# Exploring nanobody swaps against the FtsQ POTRA domain

The target is the POTRA domain of cell division protein FtsQ from Xanthomonas campestris pv. campestris.

Target sequence: WPLARLRVSGDFKRVPAEELRAVVLPYARSGFFAVKLQDAQDAIARLPWVESAQVRKRWPDVLEVHVVEH

Starting nanobody, numbered sequentially along the chain: QVQLQESGGGLVQAGGSLRLSCAASGSTDGIYEMGWYRQAPGKQRELVAAIRSNGRIKYANSVKGRFTISRDNAANTVYLQMNSLKPEDTAVYYCNVVQRINPNEMVFYWGQGTQVTVSS

Here is the predicted structure of the unmutated complex.
């Protein structure tokens, strides 16, 4: 089942939203059942300004990402 | 949330033209980028063209000079005029919309895709 939406929340004070999209887009191209949530979460957490990241999926077609900045 | 309606795909002979359109409806406040991606069989989805609310336009190098993106802000509709089509342009074309809900939240939307087939 294709993912049609990527919902990103956070403060966006330091991390540009375009950079978050670029990091998450490869994982959002996966189908709802195939998406590797932990890999996406780890990739976001490696960004310099990110303290933590939480990645979830919401049926039927949403990937949700919440980012906490330092 | 935003709903997307794509149209304009089809079969066309090489050298021909097609015009894609994508209308955004629903809660459309905060849309600041609209554009098109495409995916050919066995390849990655790639950016074709995007237009931002500040007027900035971006094209893939492979389509520069042949494709033109435009936007009707009143209708929240983006168009892709595709001229001088080549068989390598054959792909499913996906409308893409970026919406900033508030300073803390963004949503990226993709349409269902429309097939473009260019015969030699």

All structures and binding effects described here are computed predictions, not measurements.

## Tyr32 to Gly, Pro103 to Asn, Phe108 to Pro

Would the binder bind better or worse after these three swaps? Far worse, the prediction says.

In the starting design, our first baseline, Phe108 of the binder's CDR3 loop lies against target Leu6, Val8 and Arg21, and its backbone hydrogen-bonds to that of Leu6. The variant has no reliable placement. Proline lacks a backbone NH and may break that pairing, although the other swaps, both at the interface's edge, could contribute.

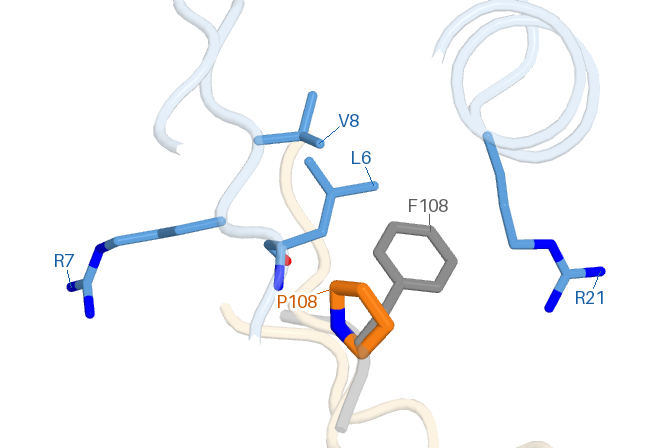
Phe108 to Pro overlaid on the baseline pose, with the old side chain gray, the new one orange, and target Leu6, Arg7, Val8 and Arg21 blue. Dashes in these pictures mark polar contacts in a single prediction; the text goes by what most predictions agree on, which may be fewer bonds.

## Val107 to Leu

You need a binder at least as good as the baseline. Does Val107 to Leu clear that bar? No, it is predicted to fall short.

Binder Val107 rests against target Arg7, whereas leucine leaves the binding geometry uncertain. Valine branches next to the backbone and favors an extended chain, so leucine may support the pairing with the target's strand less well.

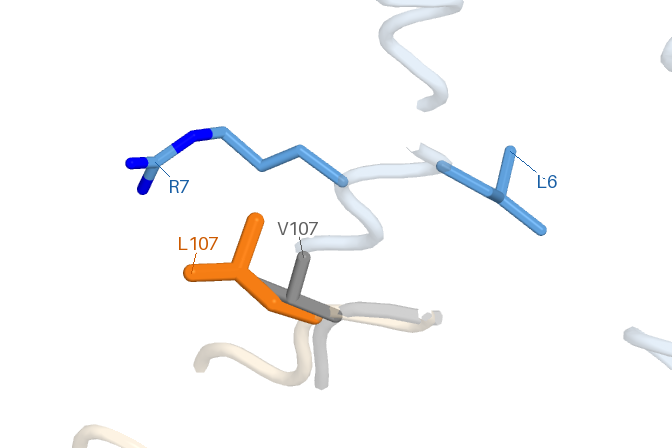
Val107 to Leu beside target Leu6 and Arg7.

## Asn104 to Arg, Glu105 to Pro, Phe108 to Asp

Do these swaps tighten or loosen the modelled complex? They loosen it greatly.

In the baseline, binder Asn104 hydrogen-bonds to the backbone of target Gly10, and binder Glu105 forms a salt bridge with target Arg7. The variant puts both at risk, along with the Phe108 packing, and finds no convincing fit. No single swap can be blamed.

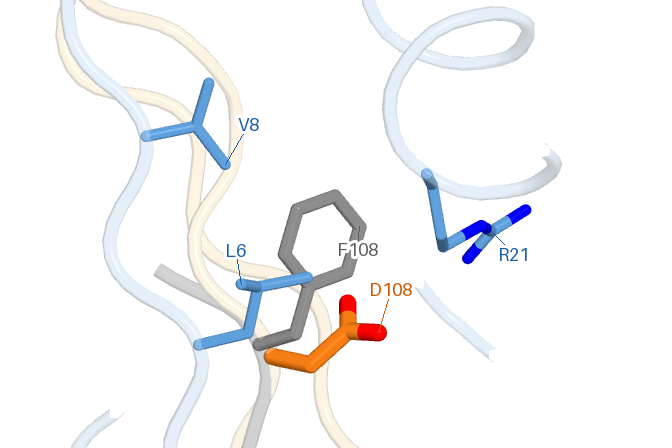
Phe108 to Asp overlaid on the baseline pose, with target Leu6, Val8 and Arg21.

## Arg100 to Trp, Phe108 to Lys, Tyr109 to Leu

Can this variant out-bind the baseline? No, its predicted binding is weaker.

Binder Arg100 only grazes target Ala17, while binder Tyr109 leans on target Arg5. The new contacts are uncertain, but lysine at 108 would bring positive charge near target Arg21, and leucine at 109 removes a ring suited to packing against arginine.

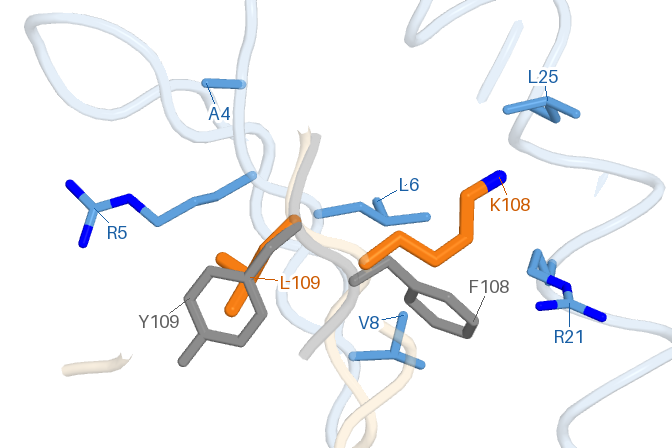
Phe108 to Lys and Tyr109 to Leu overlaid on the baseline pose, near target Arg5, Leu6 and Arg21.

## Asn104 to Tyr, Phe108 to Tyr, Tyr109 to Phe

Is this variant better, worse or the same as the baseline? Worse, by prediction.

The swaps at binder positions 108 and 109 merely add or remove a hydroxyl, yet the variant cannot be placed with confidence. Crowding at target Gly10, where a bulky ring replaces the binder's compact Asn104, is one possible cause.

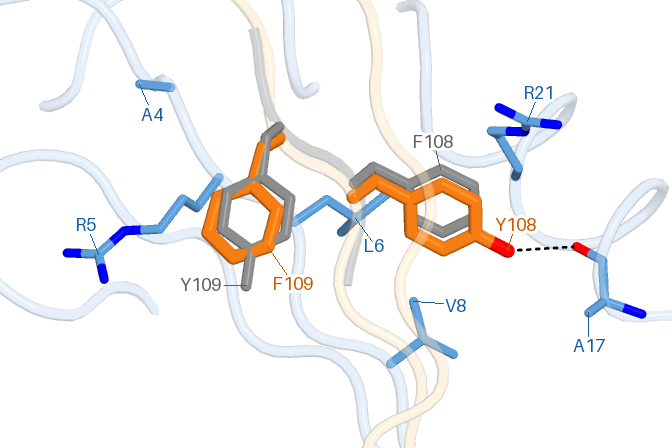
Phe108 to Tyr and Tyr109 to Phe near target Arg5, Leu6, Val8 and Arg21.

## Asn104 to Asp

Does Asn104 to Asp improve the fit at the interface? No, predicted binding worsens.

The binder's hold on target Gly10 gives way to an uncertain pose. Aspartate has nearly the shape of asparagine, but its side chain is charged and cannot donate a hydrogen bond, which suggests that the neutral amide matters here.

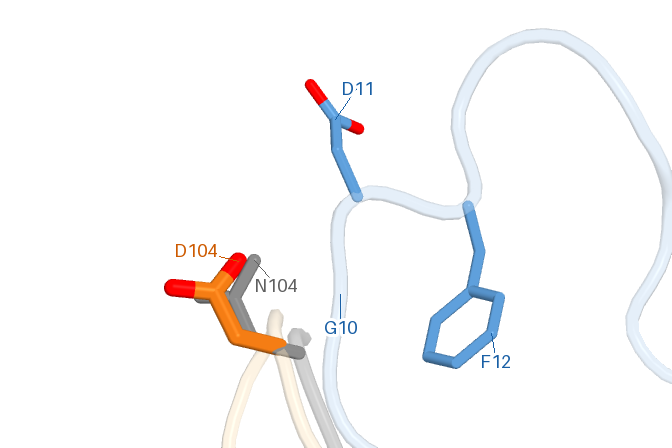
Asn104 to Asp beside target Gly10, Asp11 and Phe12.

## Val98 to Leu, Val107 to Ile, Phe108 to Asp

Would binding be better or worse with these swaps? Better, according to the prediction, and this variant becomes the baseline.

Binder Asp108 keeps the backbone bond to target Leu6 and trades packing on Val8 for a salt bridge with Arg21. Binder Leu98 presses against that arginine, which valine hardly reached. Binder Ile107 still contacts target Arg7 and, unlike leucine, keeps valine's branching. Elsewhere, binder Tyr32 gains a hydrogen bond to target Glu18, and target Arg21 gains packing from binder Met106 while losing its bridge to binder Glu33.

Asp108 also appeared in a much weaker variant, alongside Arg104 and Pro105, so its company evidently matters.

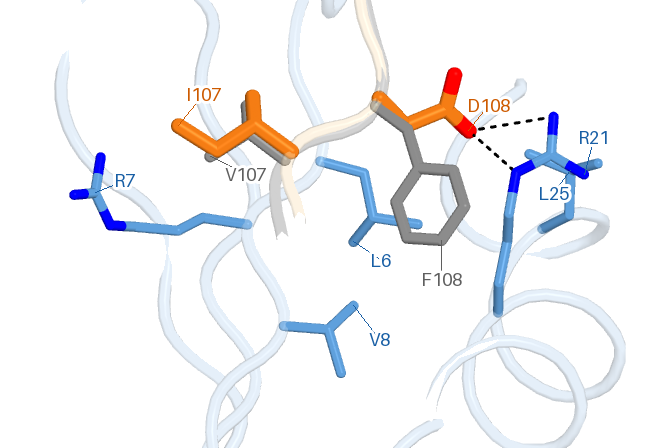
Phe108 to Asp and Val107 to Ile near target Leu6, Arg7 and Arg21.

## Asn104 to Arg, Met106 to Glu, Ile107 to Tyr

Does this variant at least match the new baseline? No, it is predicted to fall far short.

Binder Met106 pairs its backbone with target Val8 and nestles against Val8, Ala17 and Arg21. No dependable pose emerges after the swaps. Glutamate may suit that partly nonpolar patch poorly, though the binder residues facing target Gly10 and Arg7 change too.

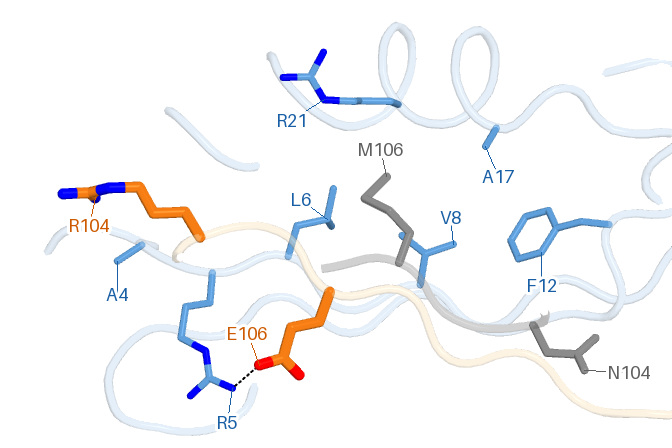
Met106 to Glu and Asn104 to Arg, with target residues including Val8, Phe12, Ala17 and Arg21.

## Leu98 to Ile, Asn104 to Ile, Asp108 to His

In the model, does this trio tighten or loosen the complex? It loosens it sharply.

Binder Leu98 and Asp108 both engage target Arg21. Histidine cannot supply the negative charge, and isoleucine at 104 has no amide to offer target Gly10. Either loss could explain why the variant finds no clear position.

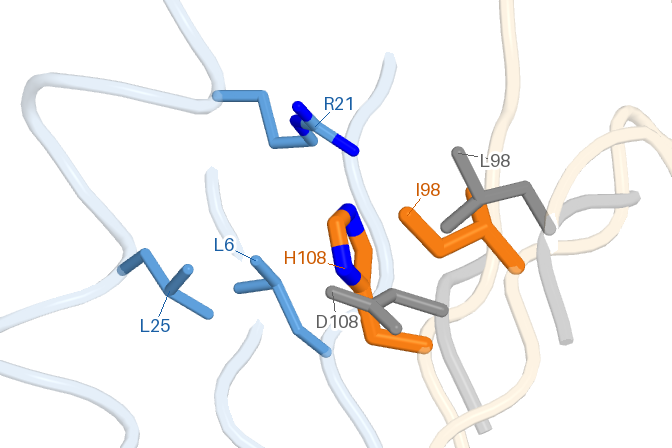
Asp108 to His and Leu98 to Ile, with target Leu6, Arg21 and Leu25.

## Arg100 to Lys

Can the Arg100 to Lys variant out-bind the baseline? No, it is expected to bind less well.

Binder Arg100 brushes target Phe12 and Ala17. Lysine makes no lasting contact, and the hydrogen bond from binder Tyr32 to target Glu18 disappears. Since the charge is unchanged, arginine's reach or shape may help organize the loops.

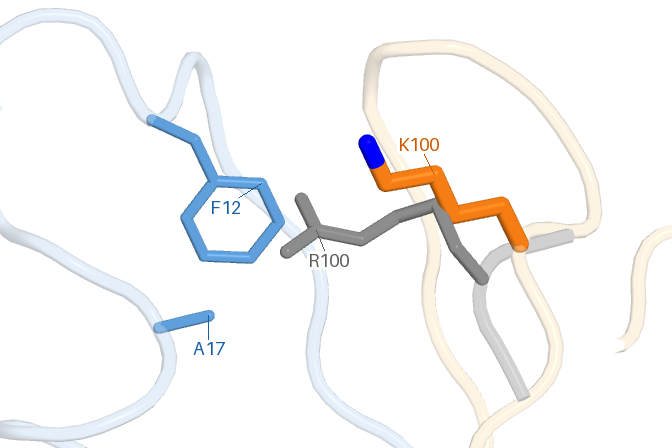
Arg100 to Lys, with target Phe12 and Ala17.

## Leu98 to Ile, Asn104 to Arg, Asp108 to His

Is this combination better, worse or the same for binding? Far worse, as computed.

It again removes the binder's Asp108 bridge to target Arg21 and the amide beside target Gly10, and the pose is again unresolved. Arginine in place of isoleucine at 104 does not rescue the combination.

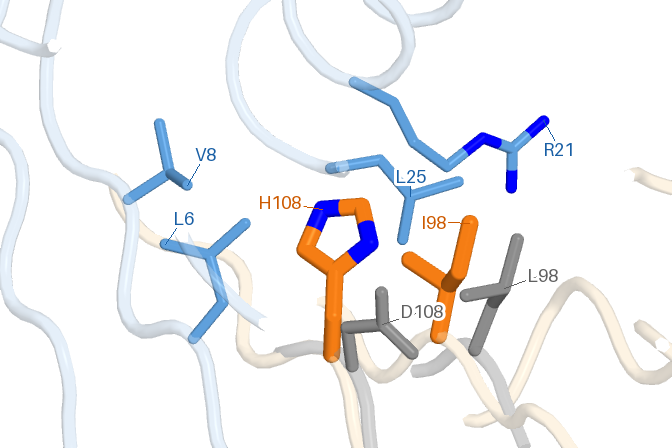
Asp108 to His and Leu98 to Ile, with target Leu6, Val8, Arg21 and Leu25.

## Asn96 to Asp

Does Asn96 to Asp improve complementarity with the target? Yes, predicted binding improves, and the swap joins the baseline.

The hydrogen bond from binder Asn96 to target Arg21 becomes a salt bridge, the likely source of the gain. Packing also shifts: binder Glu105, Ile107 and Trp110 gain contact with target Arg7, Arg5 and Leu3, respectively, while binder Met106 and Asp108 stop packing against target Arg21 and Leu6.

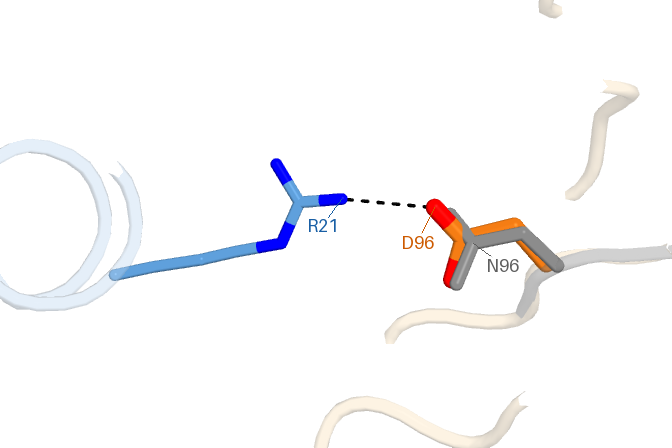
Asn96 to Asp beside target Arg21.

## Tyr32 to Met, Arg52 to Gln, Asp96 to Asn

Would the binder do better or worse after these swaps? Better, in the prediction, so all three carry forward, including the return to Asn96.

Binder position 96 gives up its salt bridge, and Met32 only skims target Glu18, where tyrosine made a hydrogen bond. However, binder Glu33 regains its bridge to target Arg21, binder Arg45 hydrogen-bonds to the backbone of target Leu3, and binder Met106 meets target Glu18. The packing just gained by binder residues 105, 107 and 110 is lost.

Neither Arg52 nor Gln52 steadily touches the target here, but Arg52 lay near target Arg21 in the starting design. Removing its charge may free Glu33 to engage Arg21, though no variant isolates this.

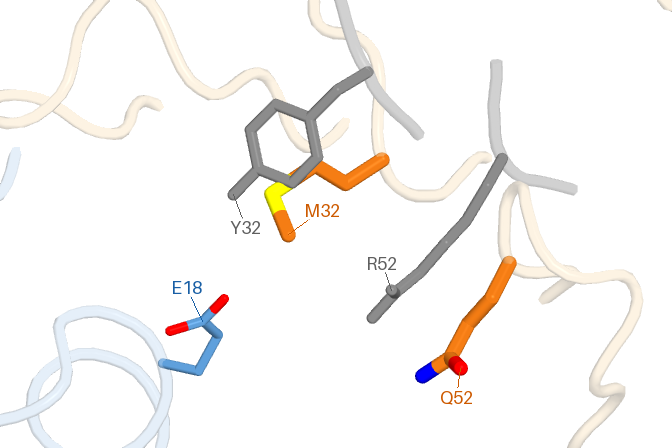
Tyr32 to Met and Arg52 to Gln, with target Glu18.

## Met106 to Glu

Does Met106 to Glu clear the bar this baseline sets? No, its predicted binding falls far below it.

Binder Met106 lies against target Ala17 and Glu18. With glutamate the binder adopts a different pose, in which residue 106 forms a salt bridge with target Arg5 and backbone bonds with Leu6 as well as Val8. Lost nonpolar packing and repulsion from Glu18 plausibly drive the shift, so a new salt bridge need not mean progress.

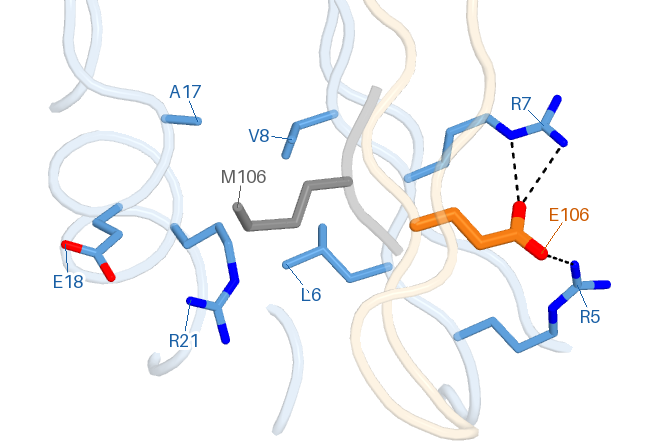
Met106 to Glu, with target Arg5, Leu6, Val8, Ala17 and Glu18.

## Leu98 to Trp, Glu105 to Tyr, Met106 to Thr

Do these swaps tighten or loosen the computed complex? They loosen it severely.

The variant has no trustworthy pose. Tyrosine cannot keep binder Glu105's salt bridge to target Arg7, threonine lacks methionine's reach toward target Ala17, and tryptophan may crowd target Arg21. Any of these could contribute.

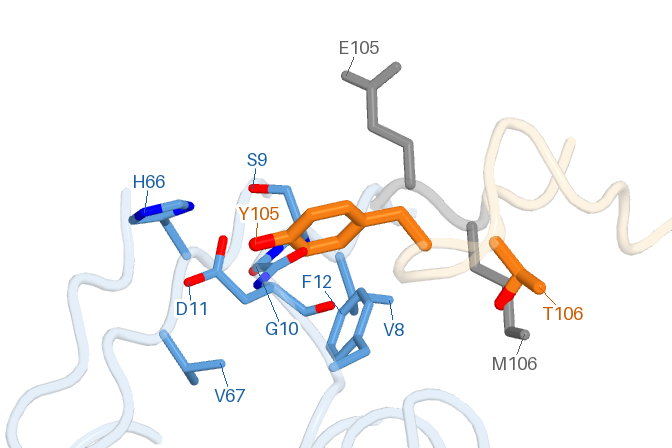
Met106 to Thr and Glu105 to Tyr overlaid on the baseline pose, near target Val8, Ser9, Gly10 and Phe12.

## Met32 to Asn, Asn96 to Gln, Tyr109 to Trp

Can this variant out-bind the baseline? No, the prediction is roughly a tie, and the baseline stays.

Binder Trp109 rests on target Arg5 as tyrosine did, binder position 96 still only grazes target Arg21, and position 32 loses its faint touch on target Glu18. These positions appear to allow some variation.

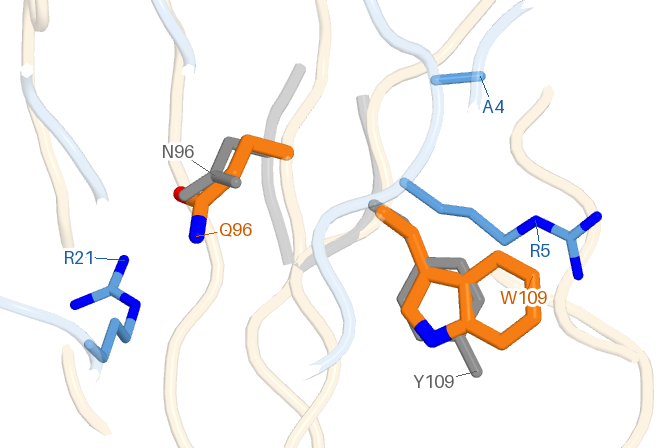
Tyr109 to Trp and Asn96 to Gln, with target Ala4, Arg5 and Arg21.

## Leu98 to Trp, Asn104 to Ser, Met106 to Gln

Is this variant better, worse or the same as the baseline? Far worse, in the model.

Its placement is uncertain. Added bulk beside target Arg21, a shorter side chain at Gly10 and a more polar one against Ala17 may each weaken a baseline contact, but their effects cannot be separated.

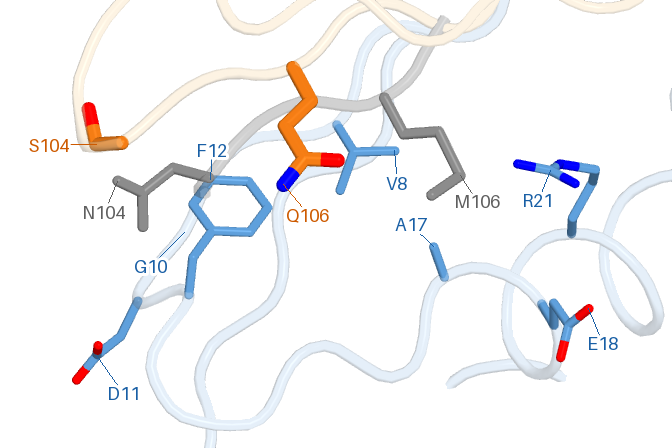
Met106 to Gln and Asn104 to Ser, with target Val8, Gly10, Ala17 and Glu18.

## The resulting design and the target's preferences

The best design carries Tyr32 to Met, Arg52 to Gln, Val98 to Leu, Val107 to Ile and Phe108 to Asp. It has a confidently modelled interface and is predicted to bind far better than the start.

Final sequence: QVQLQESGGGLVQAGGSLRLSCAASGSTDGIMEMGWYRQAPGKQRELVAAIQSNGRIKYANSVKGRFTISRDNAANTVYLQMNSLKPEDTAVYYCNVLQRINPNEMIDYWGQGTQVTVSS

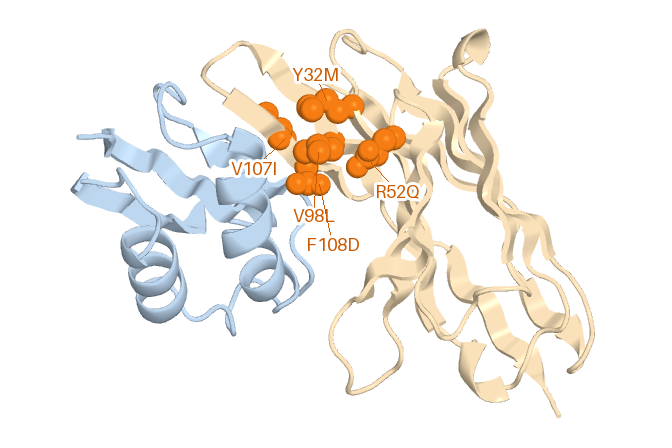
The whole final complex, with the target pale blue, the binder pale orange and side chains that differ from the start as orange spheres.

The predictions favor a binder that runs an extended strand along the target, with the backbones of Asn104, Met106, Asp108 and Trp110 bonding to target Gly10, Val8, Leu6 and Ala4. Along that strand they prefer a small neutral amide at 104, a flexible nonpolar chain at 106, and valine or isoleucine at 107. The best designs also keep glutamate at 105 for target Arg7, tyrosine or tryptophan at 109 for target Arg5, and Trp110 against target Leu6 and Leu25.

Around target Arg21, they favor acidic partners at binder positions 33 and 108, leucine at 98 and a neutral residue at 52, although that evidence comes from combined swaps. Aspartate at 96 helps as a single swap but is dispensable.

Single swaps argue against acids at binder positions 104 and 106, leucine at 107 and lysine at 100. Combined swaps suggest, less firmly, avoiding proline in the paired strand, tryptophan at 98, and lysine or histidine at 108.